Changing an antibody's loops against a DUF6968 protein

The target is a DUF6968 family protein from Methylobacterium, possibly just one domain of it. The site combines strands and helical surface, with hydrophobic side chains lying beside charged ones.

Target sequence: MVIGVRVLTIRAPDGDVPVPVRLRAPEYADGHWICRYTIDWPEQPRDSFGAGADALQALHMAMQKIGLDLHVSAAHKAGA

The binder is an antibody Fv, which starts as: VH: EVQLVESGGGLVQPGGSLRLSCAASGYTLSLSAMNWVRQAPGKGLEWVGDIEMLNGQKNYNQNFKDRFTISRDKSKNTAYLQMNSLRAEDTAVYYCARDDFQFGPNRALAYWGQGTLVTVSS VL: DIQMTQSPSSLSASVGDRVTITCRASESVSYGDFIFLNWFQQKPGKAPKLLIYSASNLQSGVPSRFSGSGSGTDFTLTISSLQPEDFATYYCHQSMLGTSAFGQGTKVEIK

Here is the predicted structure of the unmutated complex.
């Protein structure tokens, strides 16, 4: 179940490209909590997750990893 | 205890193809990634790429991106490295390695197989 | 791509010596509270062995004479009192999201 959506915008020479970020509800699996997220980069979609000992820790980790994903991609945007 | 066993290495002609397998046994976590790392004779370690076992997300060292493909069979706890258009420079011991997944994003490769030798020679 | 440069490429040392190996990343391998820098030991004919994860955390079963420090781009592995079993090649490794890379290695030899 998706619990949050944020649409980012990549500014490109030929126009803006939307990049949806979707966060799903934490779920328990195989002795761990996981919180899945997707980032729909135009070239290669990102499908990943945060994990933790409980649902809040998994959610917190997923949000931190989204930040990391966006940080890494900022070097890609440096010329826009 | 996690054990990793590589297989599929051997002698192959330049231009040929080879598929390596990395089977995990023991207790394994579906949340970790399987990594391929190679080492040419007398040389250092070179990361080839990885695959998330849960979702199939892949990352490649760009030097191999056009010739090598990583895949996995989640039900068998096995990752594969398909190598095409092989060159003499690809002669190396190929390791698989896996993190022990400690909830953070750092991939600390705690588990290693013993490697499989690939020799590319006429 | 984040390039990892180790220094020195090799060194000779005696049992009991303090050994320091440095690793420099071309870009930061830290983000928030996360550090994506790991250290490995490899002996001839063997697979690498994880020593230190996240710059300073000692892997289970690794002797306390091994330590790591650093953040951002500059990292250090220290062996406080070199033992006969420590003669090996050491690699730093970054695992930042979407990439991974090893340093070129540092060979520690008996003097």
């Amino acid at each position: 179940m998706v619990i949050g959506v944020r649409v980012l915008t990549i500014r490109a020479p030929d126009g803006d490209v939307p990049v949806p970020v979707r966060l799903r509800a934490p779920e328990y699996a195989d002795g761990h909590w996981i919180c899945r997220y997707t980032i729909d980069w135009p070239e290669q979609p990102r499908d990943s997750f945060g994990a933790g000992a409980d649902a809040l820790q998994a959610l917190h980790m997923a949000m931190q990893k989204i930040g990391l994903d966006l940080h890494v991609s900022a070097a890609h945007k440096a010329g826009a | 205890e996690v054990q990793l066993v590589e297989s599929g290495g051997g002698l192959v002609q330049p231009g040929g193809s080879l598929r390596l397998s990395c089977a995990a046994s023991g207790y394994t976590l579906s949340l970790s990634a399987m990594n391929w790392v190679r080492q040419a004779p007398g040389k250092g370690l070179e990361w080839v790429g990885d695959i998330e076992m849960l979702n199939g997300q892949k990352n490649y060292n760009q030097n191999f991106k056009d010739r090598f493909t990583i895949s996995r069979d989640k039900s068998k706890n096995t990752a594969y490295l398909q190598m095409n258009s092989l060159r003499a420079e690809d002669t190396a011991v190929y390791y698989c390695a896996r993190d022990d997944f400690q909830f953070g994003p750092n991939r600390a490769l705690a588990y290693w197989g013993q490697g499989t030798l690939v020799t590319v020679s006429s | 791509d984040i390039q990892m440069t180790q220094s020195p490429s090799s060194l000779s040392a005696s049992v009991g010596d303090r050994v320091t190996i440095t690793c420099r990343a071309s870009e930061s391998v830290s983000y928030g509270d996360f550090i994506f820098l790991n250290w490995f030991q490899q002996k001839p004919g063997k697979a690498p062995k994880l020593l230190i994860y996240s710059a300073s955390n000692l892997q289970s079963g690794v002797p306390s004479r091994f330590s790591g420090s650093g953040s951002g781009t500059d990292f250090t592995l220290t062996i406080s009192s070199l033992q006969p079993e420590d003669f090996a090649t050491y690699y730093c490794h970054q695992s930042m999201l979407g990439t991974s890379a090893f340093g070129q290695g540092t060979k520690v030899e008996i003097k």

Antibody residues carry HC for heavy chain or LC for light chain, and unprefixed residues belong to the target. Numbering runs sequentially along each chain, not by an antibody scheme. Every structure and every shift in binding here is computed, not measured.

In the starting model, HC L31, HC L54, HC F101 and HC F103 cover the strands around F49 and A51. LC Y31, LC F34, LC F36 and LC L97 join HC P105 on the helical surface around L68. Each step is made on the best design so far and compared with it.

What happens with HC F103P, HC G104S and LC L97T?

Prediction: The design comes out about level with the start, which stays the best. In CDR-H3, proline gives up the phenylalanine's packing on H32, A51 and G52, while serine, like glycine, only grazes M61. In CDR-L3, threonine loses the leucine's contacts with R46, L68 and D69. LC M96 picks up L68, but the contacts do not fully explain why the losses cost so little.

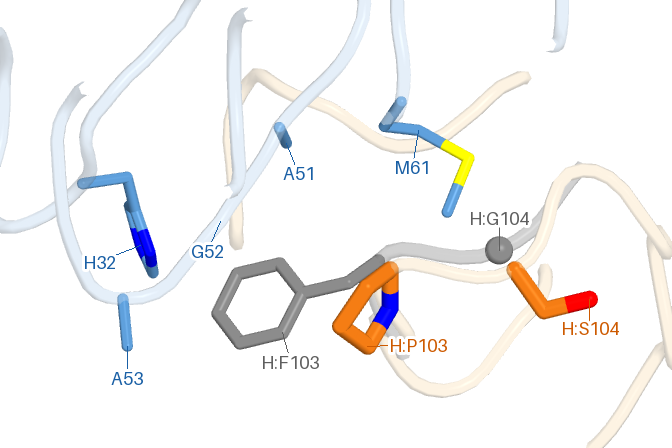
HC F103P and HC G104S near H32, A51, G52, A53 and M61, with old side chains gray, new ones orange and target residues blue. These views use one predicted model apiece and draw its polar contacts as dashes; the description keeps to bonds found in a majority of the models.

How about HC L54V, HC F103K and LC Y31M?

Prediction: This set falls far behind and is dropped. Valine still rests on F49, but lysine finds no lasting partner. Methionine in CDR-L1 keeps the tyrosine's packing on G67, L68 and H71 without its hydrogen bond to the G67 backbone. Since removing the HC F103 ring is tolerated in the previous step, an unpaired charge may be part of the trouble.

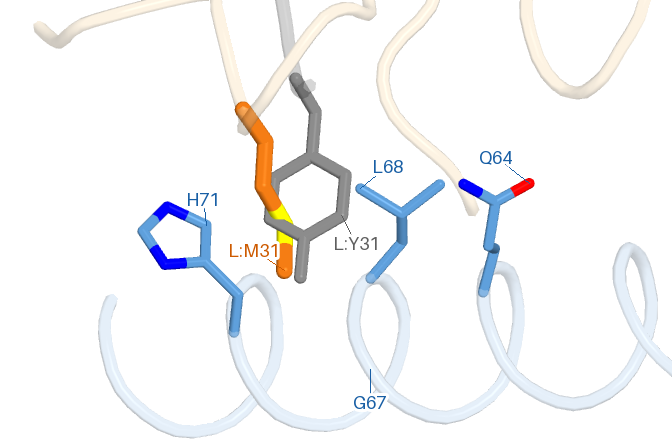
LC Y31M beside Q64, G67, L68 and H71.

What do HC Q57D, LC Y31S and LC F34T do?

Prediction: The result is roughly a tie, so the start stands. Aspartate in CDR-H2 trades a hydrogen bond to the D47 backbone for a salt bridge with R46. Serine loses nearly all the tyrosine's contacts, and threonine replaces packing on M61 and Q64 with a hydrogen bond to Q64. The antibody also shifts, and new heavy-chain contacts with F49, A51 and G52 may offset the missing rings.

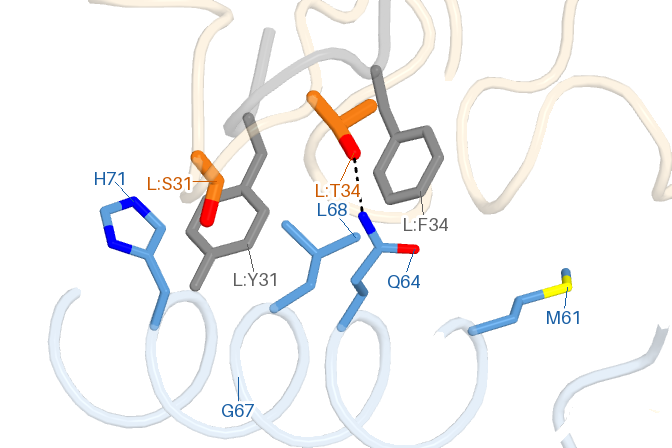
LC Y31S and LC F34T with M61, Q64, G67, L68 and H71.

Where do HC S30E and LC Y31H lead?

Prediction: The calculation disfavors the pair, and neither is kept. In CDR-H1, serine only brushes D30, whereas glutamate brings a negative charge close to it, a likely source of repulsion. Histidine still lies against L68 and H71 but loses the packing and hydrogen bond at G67. Either change could be responsible.

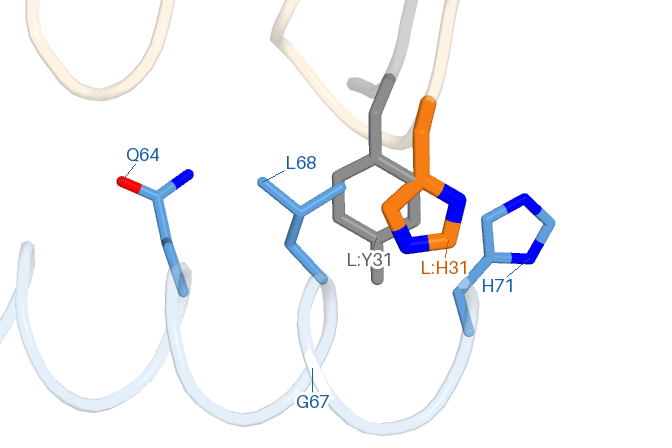
LC Y31H near Q64, G67, L68 and H71.

What follows from LC F34Q, LC M96F and LC L97E?

Prediction: The design comes out behind and is set aside. Glutamine gives up the ring's packing on M61 and Q64. The new phenylalanine reaches L68 and H71 as well as the methionine's partner, V72. Glutamate keeps the leucine's contact with L68 and forms a salt bridge with R46, but nearby D69 probably repels it.

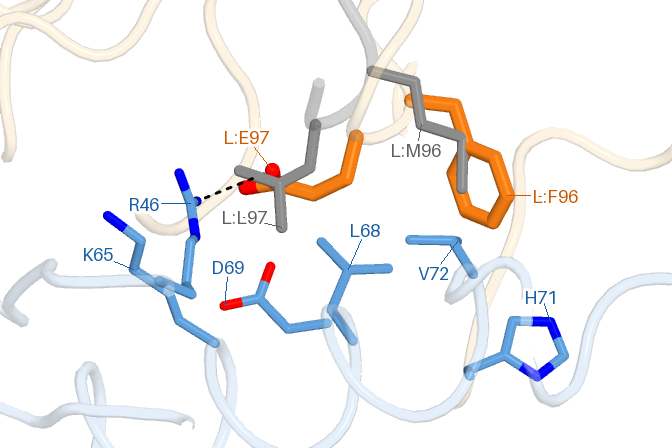
LC L97E and LC M96F among R46, K65, L68, D69, H71 and V72.

How do HC G104Y and LC L97D fare?

Prediction: They finish about even with the start, which is retained. Where glycine hardly meets the target, tyrosine lies across F49, G50, A51, M61 and K65, hydrogen bonding to K65 and the F49 backbone. However, neighboring HC F103 loses its packing, and aspartate in place of leucine meets both the attraction of R46 and the like charge of D69. Gains and losses may cancel.

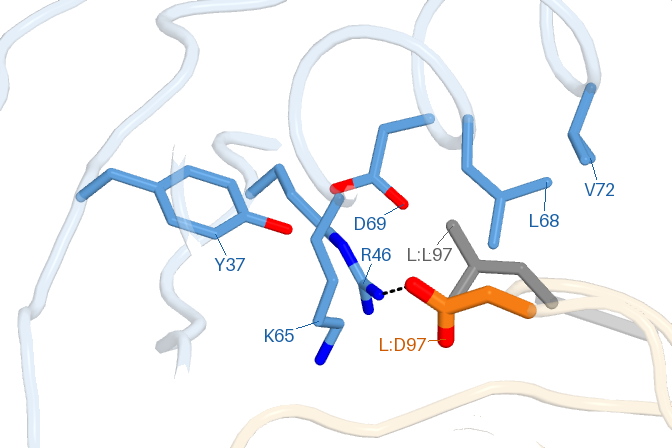
LC L97D with Y37, R46, K65, L68, D69 and V72.

What about HC M34V and LC M96L?

Prediction: There is essentially no difference, and neither is adopted. HC position 34 has no stable contact with the target before or after. Leucine sits on V72 as methionine does, one hydrophobic side chain standing in for another.

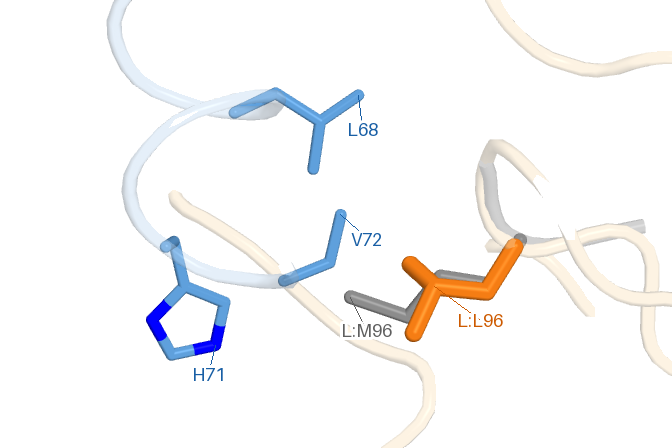
LC M96L beside L68, H71 and V72.

What comes of HC L29M and HC G104A?

Prediction: The calculation has no real preference, so the start remains. HC position 29 stays off the interface, and alanine, like glycine, only skims M61. An added methyl group seems too small to build a useful contact here.

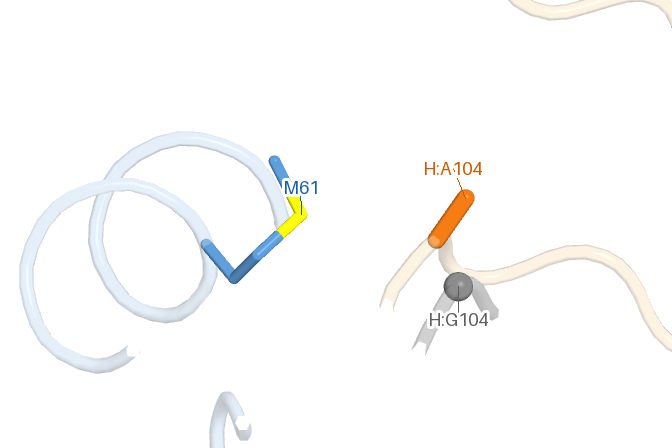
HC G104A next to M61.

How does the design respond to HC M53P, HC N55R and HC G104S?

Prediction: It comes out ahead, and all three changes enter the best design so far. Proline rests on F49, where methionine has no steady contact. Arginine keeps the asparagine's packing on D47 but loses its backbone hydrogen bond, and serine makes no lasting contact. HC E52 also gains a salt bridge with R46. Proline restricts a backbone and packs well on aromatic rings, so it may settle CDR-H2 against the strands, though this step cannot credit any single change.

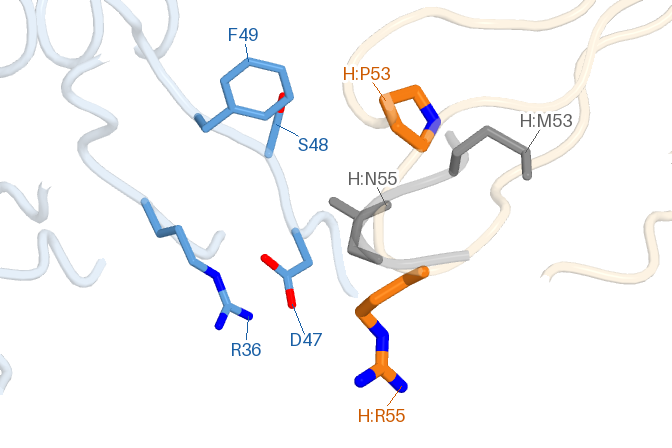
HC N55R and HC M53P near R36, D47, S48 and F49.

What happens with HC P53D and LC F34W?

Prediction: The pair roughly matches the best design so far and is not taken up. Aspartate loses the proline's contact with F49, and the salt bridge from HC E52 to R46 disappears. Tryptophan extends the phenylalanine's reach from M61 and Q64 to K65 and L68. A gain on the helix may be balancing a loss on the strands.

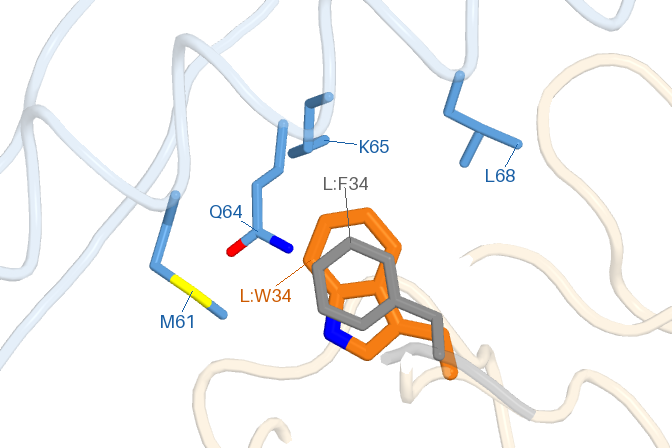
LC F34W with M61, Q64, K65 and L68.

What do LC Y31F and LC M96F bring?

Prediction: They are disfavored by the calculation and left out. Removing the tyrosine hydroxyl costs the hydrogen bond to G67, though the ring keeps its packing. At LC position 96, phenylalanine presses on L68, H71 and V72, which methionine now only brushes. The extra contact does not translate into stronger predicted binding.

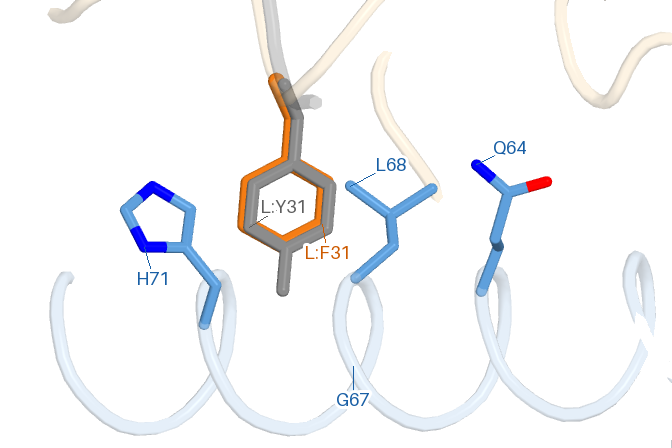
LC Y31F beside Q64, G67, L68 and H71.

How about HC R55G and LC Y31F?

Prediction: The calculation favors this pair, and both join the best design so far. Glycine gives up the arginine's packing on D47 and only grazes it and R36. Phenylalanine again keeps the packing on G67, L68 and H71 without the hydrogen bond. The contacts show no obvious gain, but glycine may ease the CDR-H2 turn or remove a positive charge near R36. Since this step and the previous one share LC Y31F, their difference lies in HC R55G versus LC M96F.

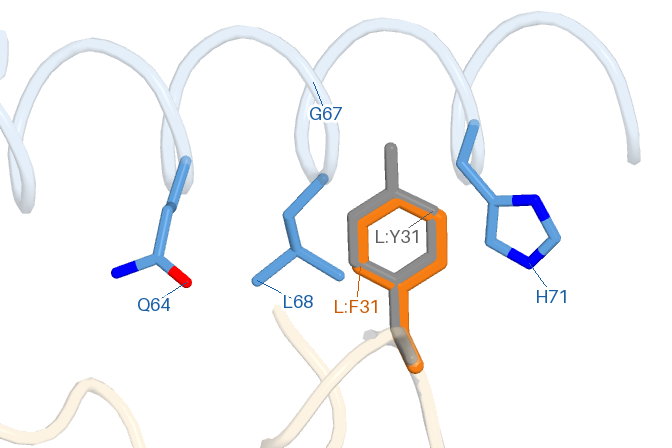
LC Y31F with Q64, G67, L68 and H71.

Where do LC G32N, LC F34Y and LC M96L lead?

Prediction: The trio lands behind and is discarded. Asparagine adds a hydrogen bond to Q64 that glycine lacks, and leucine meets V72 more firmly than methionine. Tyrosine keeps Q64 but loses M61. Elsewhere, HC P105 leaves L68, and HC Q57 switches its hydrogen bond from R46 to the D47 backbone. The new polar contacts may not repay the lost hydrophobic packing.

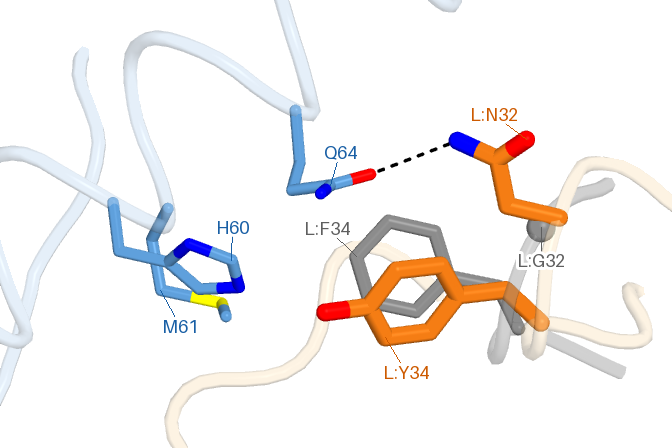
LC F34Y and LC G32N near H60, M61 and Q64.

What about HC A110G with LC F34Y and LC M96L?

Prediction: This combination is disfavored and is not kept. Neither alanine nor glycine at HC position 110 engages the target. Tyrosine retains both M61 and Q64, and leucine settles on L68 and V72, so losing M61 cannot explain both setbacks. Once more, HC P105 leaves L68 and HC Q57 loses its hydrogen bond to R46.

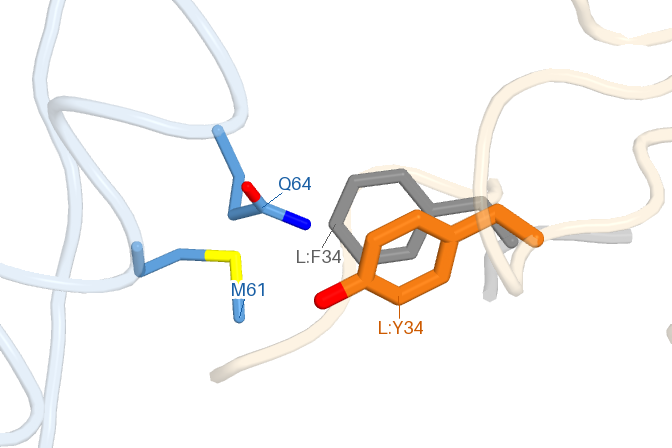
LC F34Y beside M61 and Q64.

And LC S30T with LC F34Y and LC M96L?

Prediction: It comes out behind, leaving the best design so far in place. Threonine, like serine, stays clear of the target, tyrosine covers M61 and Q64, and leucine meets V72. The same heavy-chain contacts vanish, which points to the pair shared by these three steps. LC M96L is tolerated earlier, making the tyrosine hydroxyl the likelier cause, although that comparison involves a different parent design.

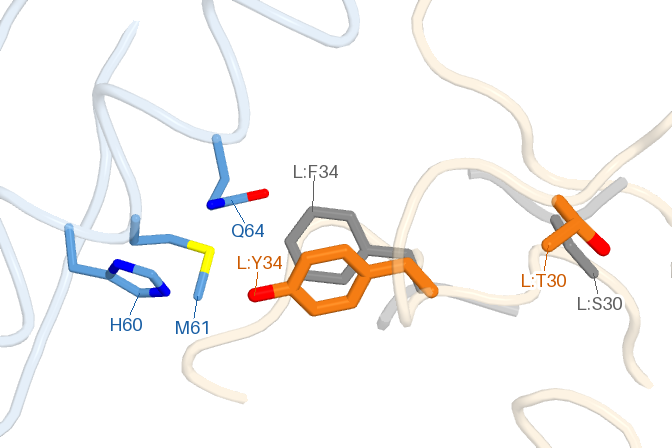
LC F34Y and LC S30T with H60, M61 and Q64.

What follows from HC L31G, LC F31P and LC M96Y?

Prediction: The calculation strongly disfavors the set, and it is dropped. Glycine gives up the leucine's packing on H32, I34 and F49, and proline keeps L68 but loses G67 and H71. Tyrosine packs against V72, while HC F103 comes away from A51 and G52. Thinning the contact on strands and helix at once probably explains the size of the fall.

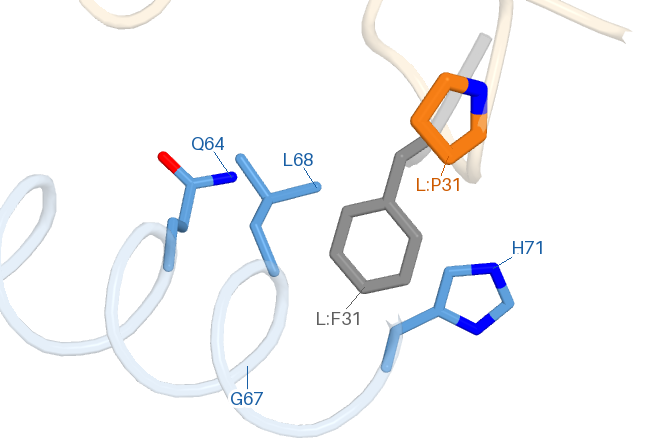
LC F31P near Q64, G67, L68 and H71.

How do HC F101M and HC P105S fare?

Prediction: They come out behind, and neither is carried forward. Methionine loses the phenylalanine's packing on A51 and only brushes H32. Serine loses the proline's contact with L68 and just skims M61. Both swap a ring for something more flexible, which may also loosen CDR-H3.

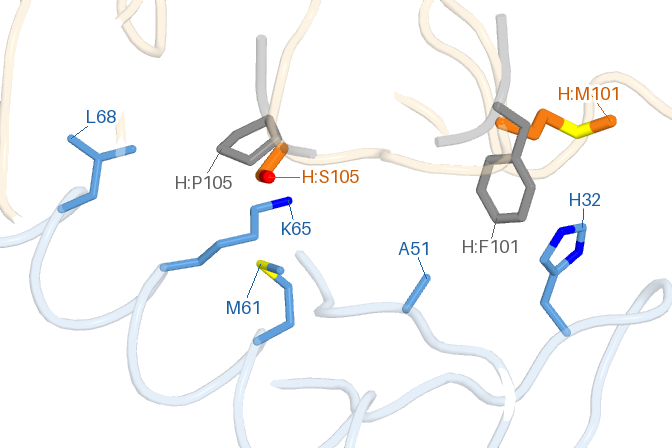
HC P105S and HC F101M among H32, A51, M61, K65 and L68.

What comes of HC L29N and LC F34K?

Prediction: The pair is disfavored and set aside. Asparagine makes a faint contact with H32, replacing a leucine that has no stable target contact but may support its own loop. Lysine gives up the ring's packing on M61 and Q64. HC E52 also loses its salt bridge with R46 and HC P105 leaves L68, so the cost may be spread across both chains.

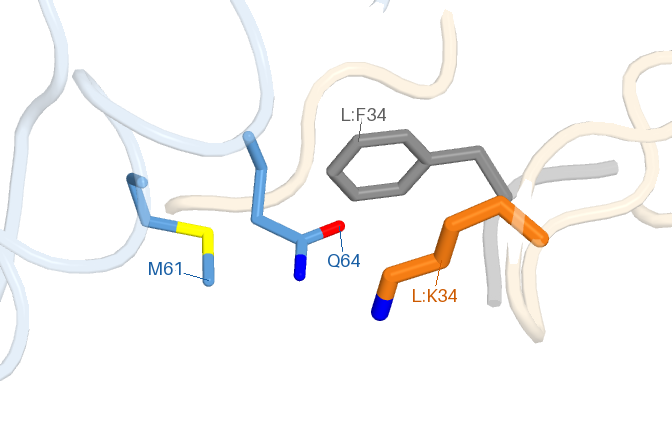
LC F34K beside M61 and Q64.

The best design overall differs from the start by HC M53P, HC N55G, HC G104S and LC Y31F. It comes out ahead of the start in the prediction, and its interface is modelled with moderate confidence.

Final sequence: VH: EVQLVESGGGLVQPGGSLRLSCAASGYTLSLSAMNWVRQAPGKGLEWVGDIEPLGGQKNYNQNFKDRFTISRDKSKNTAYLQMNSLRAEDTAVYYCARDDFQFSPNRALAYWGQGTLVTVSS VL: DIQMTQSPSSLSASVGDRVTITCRASESVSFGDFIFLNWFQQKPGKAPKLLIYSASNLQSGVPSRFSGSGSGTDFTLTISSLQPEDFATYYCHQSMLGTSAFGQGTKVEIK

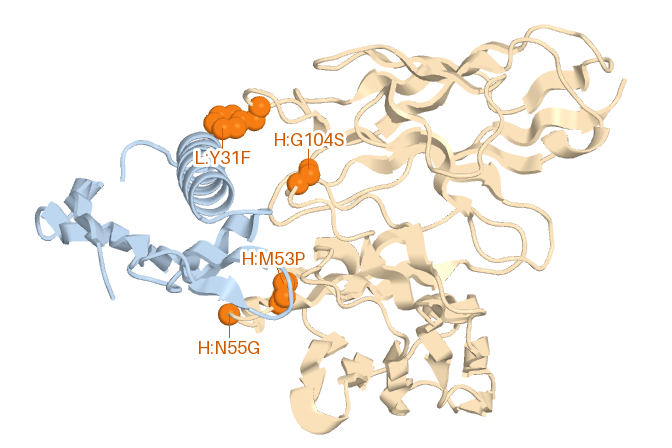
The final complex, with the target pale blue, the binder pale orange and the side chains that differ from the start as orange spheres.

What does this target want from a binder? On the strands, the predictions favor hydrophobic cover: HC L31, HC P53 and HC L54 around F49, and the rings of HC F101 and HC F103 on A51, though the latter can be spared in some combinations. R46 takes polar partners, a salt bridge from HC E52 and a hydrogen bond from HC Q57, while HC position 55 needs no side chain. On the helix, the predictions favor nonpolar rings and aliphatic groups: LC F31 over G67, L68 and H71, LC F34 on M61 and Q64, and LC F36, LC L97 and HC P105 around L68. Tryptophan appears tolerated at LC position 34, while small polar residues at LC positions 31 and 34 break even in a design whose pose shifts.

Because the changes come in groups, the warnings are inferences. The predictions argue against an acid beside D30, lysine at HC position 103 or LC position 34, tyrosine at LC position 34, and aromatic residues at LC position 96. An acid at LC position 97 shows no net benefit, probably because reaching R46 also means approaching D69. Above all, the predictions favor keeping the packing around both F49 and L68 over simply adding contacts.